# A nanobody against a bacterial polyketide cyclase, one design at a time

A single tyrosine, exposed between an aspartate and a leucine near the end of a helix, gives this binding site its character. It offers a broad aromatic face in a neighborhood otherwise crowded with charge. The target is a polyketide cyclase from bacteria, and the binder is a nanobody, a single antibody domain that makes contact mostly through three loops called CDR1, CDR2 and CDR3.

Target sequence: MCVSGRRRASWSRQRRHRRQRRQRRHRRDASARPPTEGRDPPMTDNRAAFEHFVELFYTRKRVAEAFDYLVADNYRQHNPNIPDGPAAAVEALTPKFDGSPDATFSAERILVDGDLAMVHVRASRPGAADAAVADIYRFEDGRIVEHWDVLQPVPGTSVHDHPMF

Starting nanobody: QVQLVQSGGGLVQAGGSLRLSCAASVRNLRILLMGWYRQAPGKQRELVADIFSSGSTDYADSGKGRFTISRDNAKNTVYLQMNRLKPEDTAVYYCHAFARGSRPVEAWGQGTQVTVSS

A model of the two together, with the target as the first chain:
Amino acid sequence: MCVSGRRRASWSRQRRHRRQRRQRRHRRDASARPPTEGRDPPMTDNRAAFEHFVELFYTRKRVAEAFDYLVADNYRQHNPNIPDGPAAAVEALTPKFDGSPDATFSAERILVDGDLAMVHVRASRPGAADAAVADIYRFEDGRIVEHWDVLQPVPGTSVHDHPMF
Amino acid sequence: QVQLVQSGGGLVQAGGSLRLSCAASVRNLRILLMGWYRQAPGKQRELVADIFSSGSTDYADSGKGRFTISRDNAKNTVYLQMNRLKPEDTAVYYCHAFARGSRPVEAWGQGTQVTVSS
């Protein structure tokens, strides 16, 4: 078996460049300046929306408001302890967030690539070890429709001197 | 589409008060929160206060106890009452809103200068 797979990587770059070129071609007759007089793209792209969601949900611990802002009704949950749908998620999470005044959830890293977003979180509670969390979300039509997570306790020892975050 | 039109602002002596207003014009959208950010020269834009559609409010520490956000739902307008102003409150103040139609929408007001003289 020889298997030919030689076209995949360059295809993705071509599609991105073609999108930008299409915008340039449509600007030809926008004579003095582009038709986008606002100069900036909409602040509601997935990255901008996700950063606001992270602020509301993790930093400010406003679970219901964060979900109302960005989470769709057909929200699918892959954490085995949380049911599907935004209402069930809000009910399950509120005691851990809004209902836990001493708990903190620090967003250490945010990544957004197309319809996938991830936040790398340090979760802290008094009297317990910190947890490292990766929360992964999928967007559809500008809303969050799906969630996965990975959790690890922060260990008390390390083979090196730099922090786990 | 959301349009935010600000009014108020100006020059005031330290210890004085100002009231900022922001009227929202929306079509086929539900406003989820409105609020105020500020940006001083050479600094990042920062939250001052916002109010959610539920009526719940959040305040940044810098203005807590001195600033009050309120909303007139009939006029779709929010107000920021700023009391006991300090020179450190000098900034451009921006109205901000999140709304939801078929997709999330974010809007900003044009900005208004607040200058507090010592």
């Amino acid at each position: 078996m020889c298997v030919s797979g030689r076209r995949r990587a360059s295809w993705s770059r071509q599609r991105r460049h073609r999108r930008q070129r299409r915008q340039r071609r449509h600007r030809r007759d926008a004579s003095a300046r582009p038709p986008t007089e606002g100069r900036d793209p909409p602040m509601t792209d997935n990255r901008a929306a996700f950063e606001h969601f992270v602020e509301l949900f993790y930093t400010r611990k406003r679970v219901a408001e964060a979900f109302d802002y960005l989470v769709a009704d057909n929200y699918r949950q892959h954490n085995p302890n949380i049911p599907d749908g935004p209402a069930a998620a809000v009910e399950a999470l509120t005691p851990k967030f809004d209902g836990s005044p001493d708990a903190t959830f620090s967003a250490e890293r945010i990544l957004v690539d197309g319809d996938l977003a991830m936040v790398h979180v340090r979760a802290s509670r008094p009297g317990a070890a910190d947890a490292a969390v990766a929360d992964i979300y999928r967007f559809e039509d500008g809303r969050i429709v799906e969630h996965w997570d990975v959790l690890q306790p922060v260990p008390g020892t390390s083979v090196h001197d730099h922090p786990m975050f | 589409q959301v349009q935010l039109v600000q009014s108020g602002g100006g020059l005031v002596q330290a210890g004085g008060s100002l009231r900022l207003s922001c009227a929202a014009s929306v079509r086929n959208l539900r406003i989820l929160l409105m609020g105020w950010y500020r940006q001083a020269p050479g600094k990042q834009r920062e939250l001052v206060a916002d109010i959610f559609s539920s009526g719940s409010t959040d305040y940044a520490d810098s203005g807590k106890g001195r600033f009050t956000i309120s909303r007139d739902n009939a006029k779709n307008t929010v107000y920021l009452q700023m009391n006991r102003l300090k020179p450190e409150d000098t900034a451009v103040y921006y109205c901000h809103a999140f709304a939801r139609g078929s997709r999330p929408v974010e809007a900003w007001g044009q900005g208004t200068q607040v200058t507090v003289s010592s």

Residues are numbered sequentially along each chain, not by an antibody scheme. The tyrosine is the target's Tyr69, flanked by Asp68 and Leu70. Around it lie the target's acidic Glu65, its basic Arg60, Arg62 and Arg143, and nonpolar patches at Leu56 and Met43. Every structure and every effect on binding described here was computed, and none was measured in a laboratory. Each design altered the baseline, meaning the best design up to that point, and replaced it only if predicted to bind better.

Design 1. This design carried D50Q and F52Y in CDR2 and V105F in CDR3. Together the substitutions were predicted to be strongly damaging, so the baseline stayed as it was. In the baseline, the binder's Asp50 formed a salt bridge with the target's Arg60, Phe52 lay against Leu56, Arg62 and Glu65, and Val105 only grazed Thr44. The modelling could not settle on a way for the variant to sit, so its new contacts are unknown. One likely factor is that glutamine, being neutral, could not replace aspartate's salt bridge.

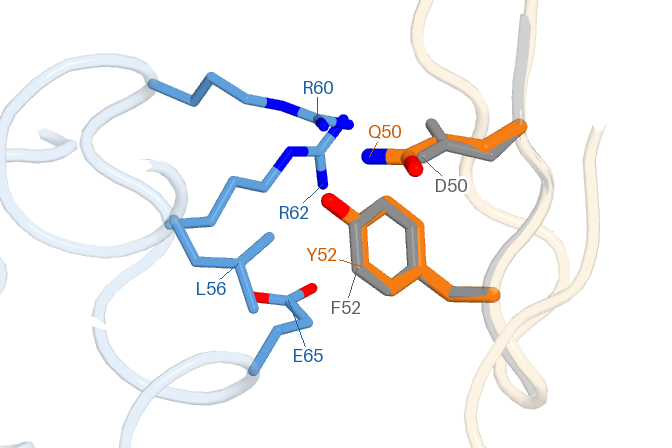
D50Q and F52Y, with the variant laid onto the earlier pose (old side chains gray, new ones orange), near the target's Leu56, Arg60, Arg62 and Glu65 (blue). In every panel, a dashed line is a polar contact in that particular model; some don't hold up in repeat predictions, and the text doesn't count them.

Design 2. Here F52S in CDR2 was paired with R103G in CDR3. The pair was predicted to be advantageous and became the new baseline. Ser52 gave up the contacts of Phe52 with the target's Leu56 and Arg62 but hydrogen-bonded to Glu65. Gly103 lost a salt bridge with the target's Asp141 and kept only a light touch on Arg143. The pose shifted, and Asp50 now bridged to Arg62 as well as Arg60, while Asp58 lost its salt bridge with Arg62. A small polar serine probably suits the charged Glu65 better than a bulky phenylalanine, though the two substitutions were not separated.

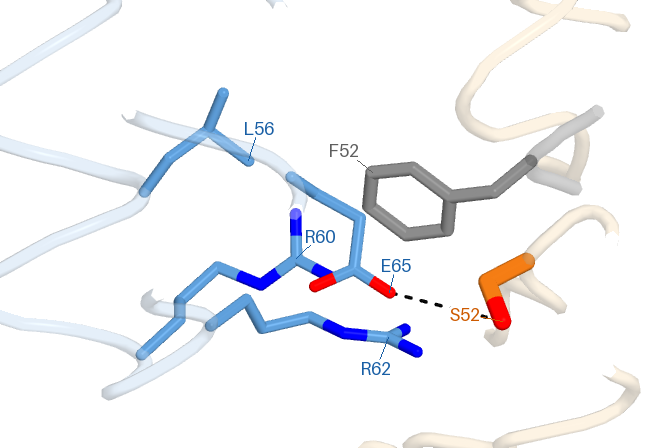
F52S beside the target's Leu56, Arg60, Arg62 and Glu65.

Design 3. The substitutions were L33N in CDR1, S56L in CDR2 and F98L in CDR3. As a set they were predicted to be strongly damaging, and the baseline was kept. Leu33 had rested against the target's Arg62 and Glu65, Ser56 had hydrogen-bonded to Arg62, and Phe98 had covered His52, Leu56 and Tyr69. No reliable placement emerged for the variant. Leucine at 56 has no polar group with which to restore serine's side-chain hydrogen bond, which may have contributed.

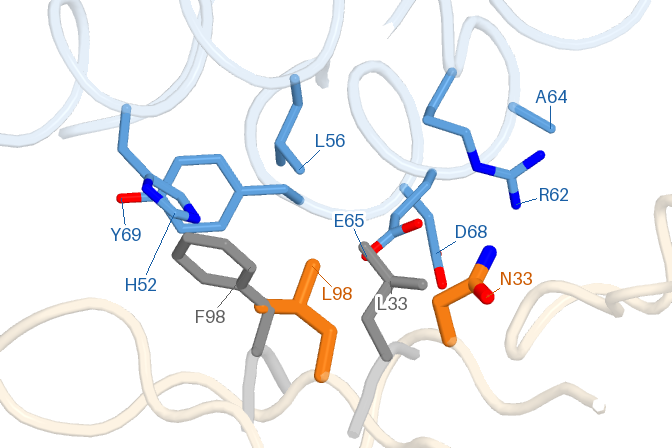
L33N and F98L, with the target's His52, Leu56, Arg62, Glu65 and Tyr69 among the residues drawn.

Design 4. L32V in CDR1 was combined with F98L and V105K in CDR3. This combination was predicted to be strongly advantageous, and it took over as the baseline. Val32 kept the contacts of Leu32 with the target's Asp68 and Tyr69 and added Glu65. Leu98 still met His52 and Tyr69 but left Leu56, and Lys105, like the valine before it, only brushed Tyr69. In the shifted pose, the backbone of Gly101 hydrogen-bonded to the target's Arg143, while Arg100 lost its salt bridge with Asp68. These mixed changes do not explain so large a gain. F98L had also been part of Design 3, so its effect may depend on its surroundings.

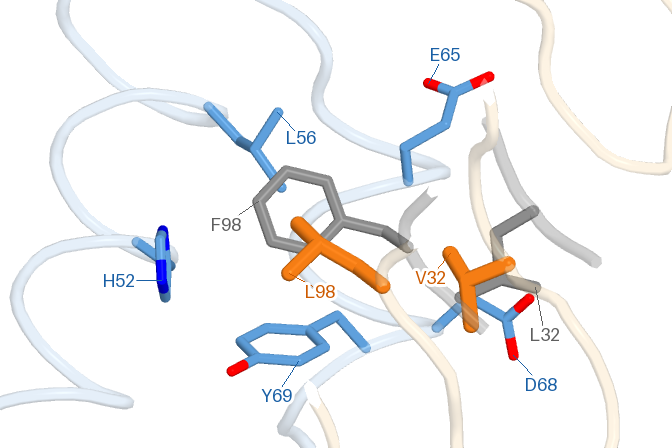
L32V and F98L around the target's His52, Leu56, Glu65, Asp68 and Tyr69.

Design 5. Two CDR3 substitutions were made, R100S and E106Y. They were predicted to be damaging, and the baseline did not change. The side chain of Arg100 had hydrogen-bonded to the backbone of the target's Asp68 and Val71 and lain along Arg143 despite their like charges. Ser100 found hydrogen bonds to the backbone of Asp68 and Tyr69 and to Arg143, but lost Val71. Tyr106 still lay against His52 without the hydrogen bond that Glu106 had made. Serine's shorter reach may be part of the cost, but the design does not show which substitution mattered more.

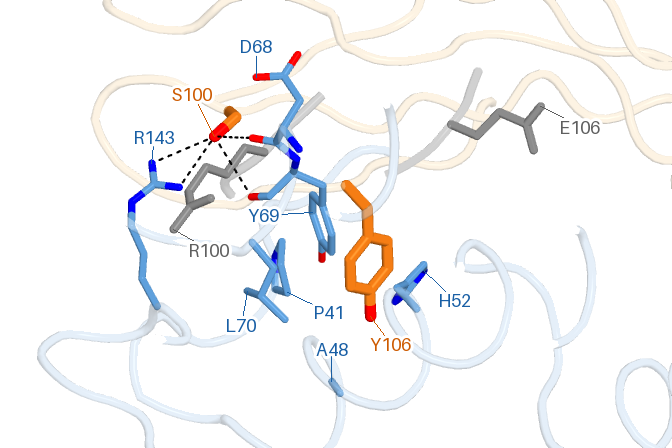
R100S and E106Y, with the target's His52, Asp68, Tyr69 and Arg143 among the residues drawn.

Design 6. N28G in CDR1 was joined by S102N in CDR3. The pair was predicted to be tolerated, with binding about the same, so the baseline was retained. Neither Asn28 nor Gly28 held a steady contact with the target. At 102, the serine's backbone hydrogen bond to the target's Arg143 gave way to a glancing touch from asparagine. Position 28 had little to lose, and the bond at 102 was apparently not critical in this setting.

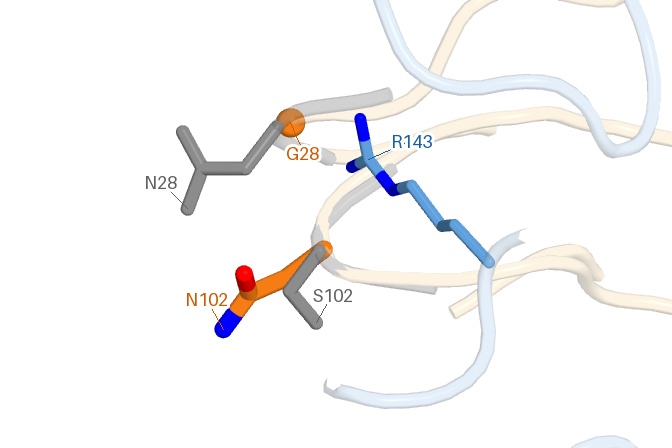
N28G and S102N, with the target's Arg143.

Design 7. V32N in CDR1 and S102R in CDR3 came next. Predicted to be strongly damaging, they left the baseline in place. Asn32 gained hydrogen bonds to the target's Asp68, both side chain and backbone, but lost the contacts of Val32 with Glu65 and Tyr69. Arg102 kept the backbone hydrogen bond to Arg143. Swapping a nonpolar side chain for a polar one probably sacrificed useful contact with the aromatic Tyr69, although S102R may share the blame.

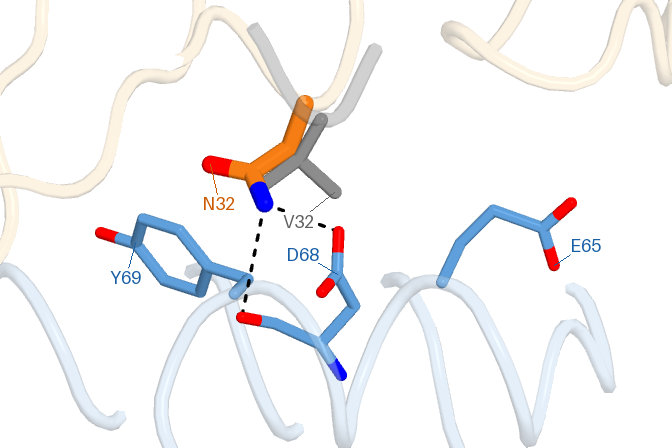
V32N beside the target's Glu65, Asp68 and Tyr69.

Design 8. Four substitutions arrived together: L29F and M34I in CDR1, and S102N and P104I in CDR3. They were predicted to be advantageous, and the baseline moved to this design. Phe29 reached the target's Met43, where Leu29 had held no steady contact. Ile34, like Met34, stayed clear of the target, and Asn102 lightly touched Met43 and Arg143. Ile104 left Ala49 but kept Tyr69 and Leu70, lay against Thr44, and paired with it through backbone hydrogen bonds. The shifted pose also brought the binder's first three residues, Gln1, Val2 and Gln3, to the target's Asp40. Phenylalanine beside methionine is a sensible nonpolar match, but the gain belongs to the set.

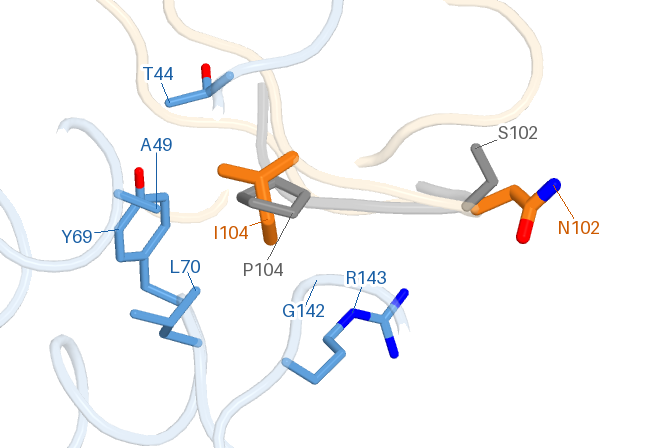
S102N and P104I, with the old binder laid onto the new pose, near the target's Thr44, Ala49, Tyr69, Leu70 and Arg143.

Design 9. S52G in CDR2 was tested with A99R in CDR3. Binding was predicted to suffer badly, a strongly damaging result, and the baseline stood. Gly52 merely skimmed the target's Arg62 and Glu65, losing the hydrogen bond Ser52 had made to Glu65. Arg99 touched Tyr69 as lightly as Ala99 had. Val32 and Leu33 moved onto Glu65, but the contacts of residues 1 to 3 with Asp40 vanished. Glycine has no side chain to replace serine's polar contact, a plausible part of the loss.

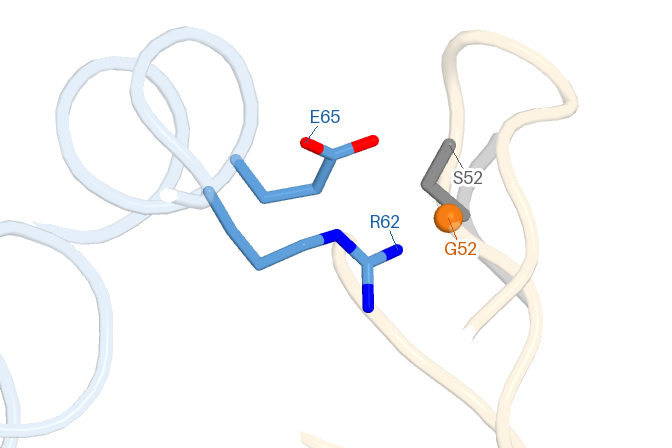
S52G, with the old binder laid onto the new pose, near the target's Arg62 and Glu65.

Design 10. F29N in CDR1 was combined with R100N and I104M in CDR3. The outcome was predicted to be strongly damaging, and the baseline was unchanged. Phe29 had covered the target's Met43, Arg100 had held the backbone of Asp68 and Val71, and Ile104 had joined Thr44, Tyr69 and Leu70. In the shifted pose, none of the three replacements kept a steady contact. Polar asparagine is a poor substitute for phenylalanine against Met43, but which change unsettled the pose cannot be told.

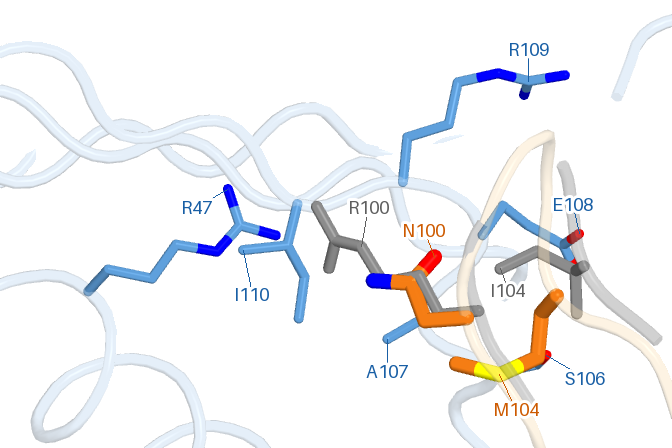
R100N and I104M, with the old binder laid onto the new pose, where the target residues drawn include Arg47, Glu108, Arg109 and Ile110.

Design 11. The set was L33F in CDR1, D50N in CDR2 and L98F in CDR3. It was predicted to be strongly damaging and was not carried forward. In the baseline, Leu33 met the target's Leu56, Asp50 bridged to both Arg60 and Arg62, and Leu98 covered His52 and Tyr69. The variant's placement was too uncertain to read. Asparagine is close to aspartate in size but lacks its charge, so losing the salt bridges may well have mattered.

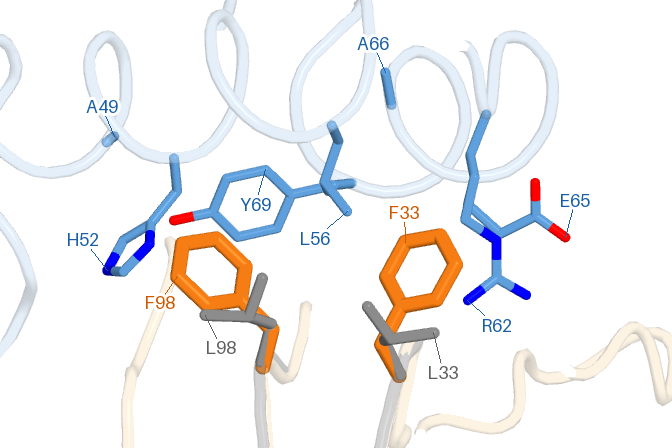
L33F and L98F, with the variant laid onto the earlier pose, near the target's His52, Leu56, Glu65 and Tyr69.

Design 12. R30L and L33Q in CDR1 were joined by R100E and I104E in CDR3. All four together were predicted to be strongly damaging, leaving the baseline untouched. Arg30 had formed a salt bridge with the target's Asp68, and Leu33, Arg100 and Ile104 had made the contacts already described. Again the model gave no dependable arrangement. Uncharged leucine at 30 could not have preserved the salt bridge, one probable loss among several.

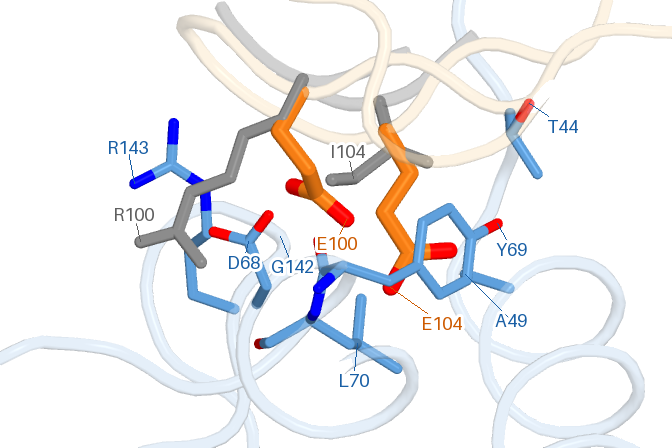
R100E and I104E, with the variant laid onto the earlier pose, near the target's Thr44, Asp68, Tyr69, Leu70 and Arg143.

Design 13. S53G in CDR2 was combined with N102Q, I104L and K105R in CDR3. The group was predicted to be strongly damaging, and the baseline held. Leu104 kept the target's Tyr69 and Leu70 but lost all contact with Thr44. Lys105 had bridged to Asp40 and lain along Pro41, Pro42 and Met43, whereas Arg105 kept only Pro41. The changes at 53 and 102 removed only slight touches. Arginine carries the same positive charge as lysine, so charge alone does not account for the result.

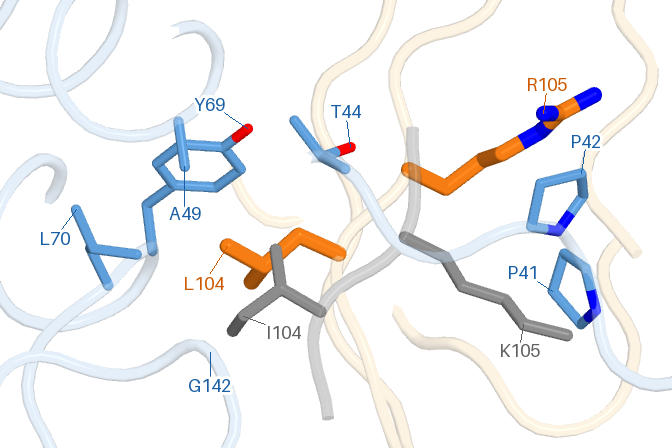
I104L and K105R around the target's Pro41, Pro42, Thr44, Tyr69 and Leu70.

Design 14. L33M in CDR1 was paired with I104L in CDR3. The prediction was again strongly damaging, and the baseline remained. Met33 kept the target's Leu56 and added Glu65, while Leu104 once more held Tyr69 and Leu70 but not Thr44. Residues 1 to 3 also left Asp40. Leucine and isoleucine are equally nonpolar and similar in size, so side-chain shape at 104 may matter, though L33M was not tested apart.

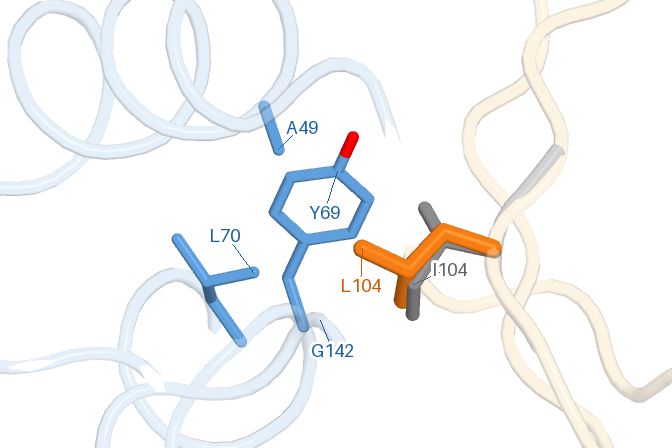
I104L, with the old binder laid onto the new pose, near the target's Ala49, Tyr69 and Leu70.

Design 15. D50G in CDR2 and G101R in CDR3 were introduced together. They were predicted to be strongly damaging, and the baseline was kept. Asp50 had bridged to the target's Arg60 and Arg62, and the backbone of Gly101 had hydrogen-bonded to Arg143. The variant yielded no trustworthy pose. Glycine offers no charge to the two arginines, which probably counted against it.

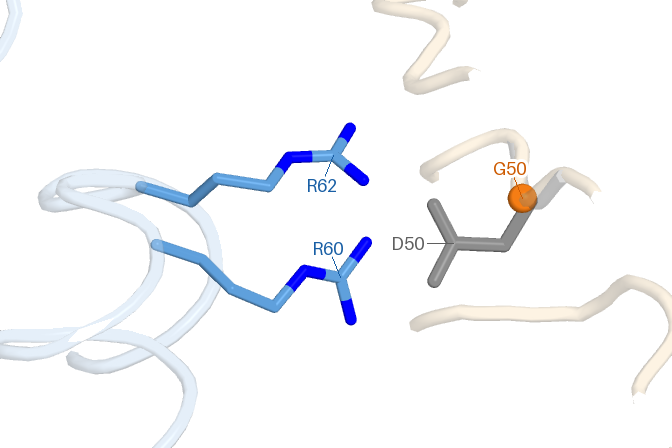
D50G, with the variant laid onto the earlier pose, near the target's Arg60 and Arg62.

The best design overall was Design 8, predicted to be strongly advantageous over the starting nanobody.

Final nanobody: QVQLVQSGGGLVQAGGSLRLSCAASVRNFRIVLIGWYRQAPGKQRELVADISSSGSTDYADSGKGRFTISRDNAKNTVYLQMNRLKPEDTAVYYCHALARGNGIKEAWGQGTQVTVSS

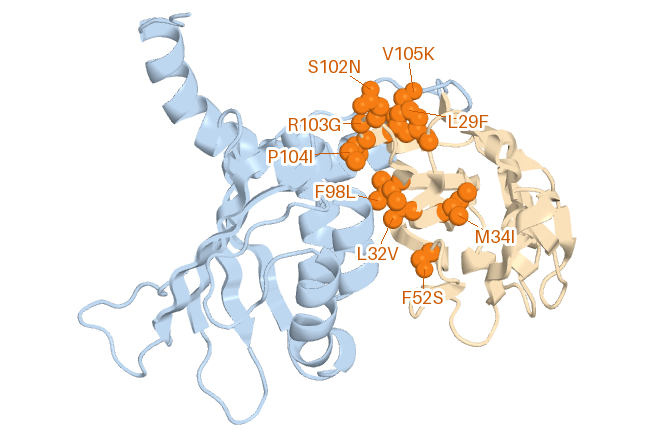
The whole final complex, with the target in pale blue, the nanobody in pale orange, and the side chains that differ from the start as orange spheres.

What did this target want from a binder? The predictions favored matching its charges first. Position 50 called for an acid facing Arg60 and Arg62: glutamine, asparagine and glycine all appeared in strongly damaging designs. Position 30 suited a base facing Asp68, on the evidence of one mixed design. Position 100 favored arginine, since serine, asparagine and glutamate all came with losses.

Around Tyr69, the predictions favored modest nonpolar side chains: valine at 32, leucine at 98 and isoleucine at 104. Asparagine at 32 is best avoided, as are leucine, methionine and glutamate at 104. Leucine at 33 was never replaced without loss, and phenylalanine at 29 suited Met43. Position 52 favored small, polar serine beside Glu65 over phenylalanine, tyrosine or glycine. Serine at 56 and lysine at 105 also looked worth keeping, while positions 28 and 102 accepted at least one change each.

Every design combined several substitutions, so these preferences are inferences from shared results, strongest where different replacements at one position all fared badly.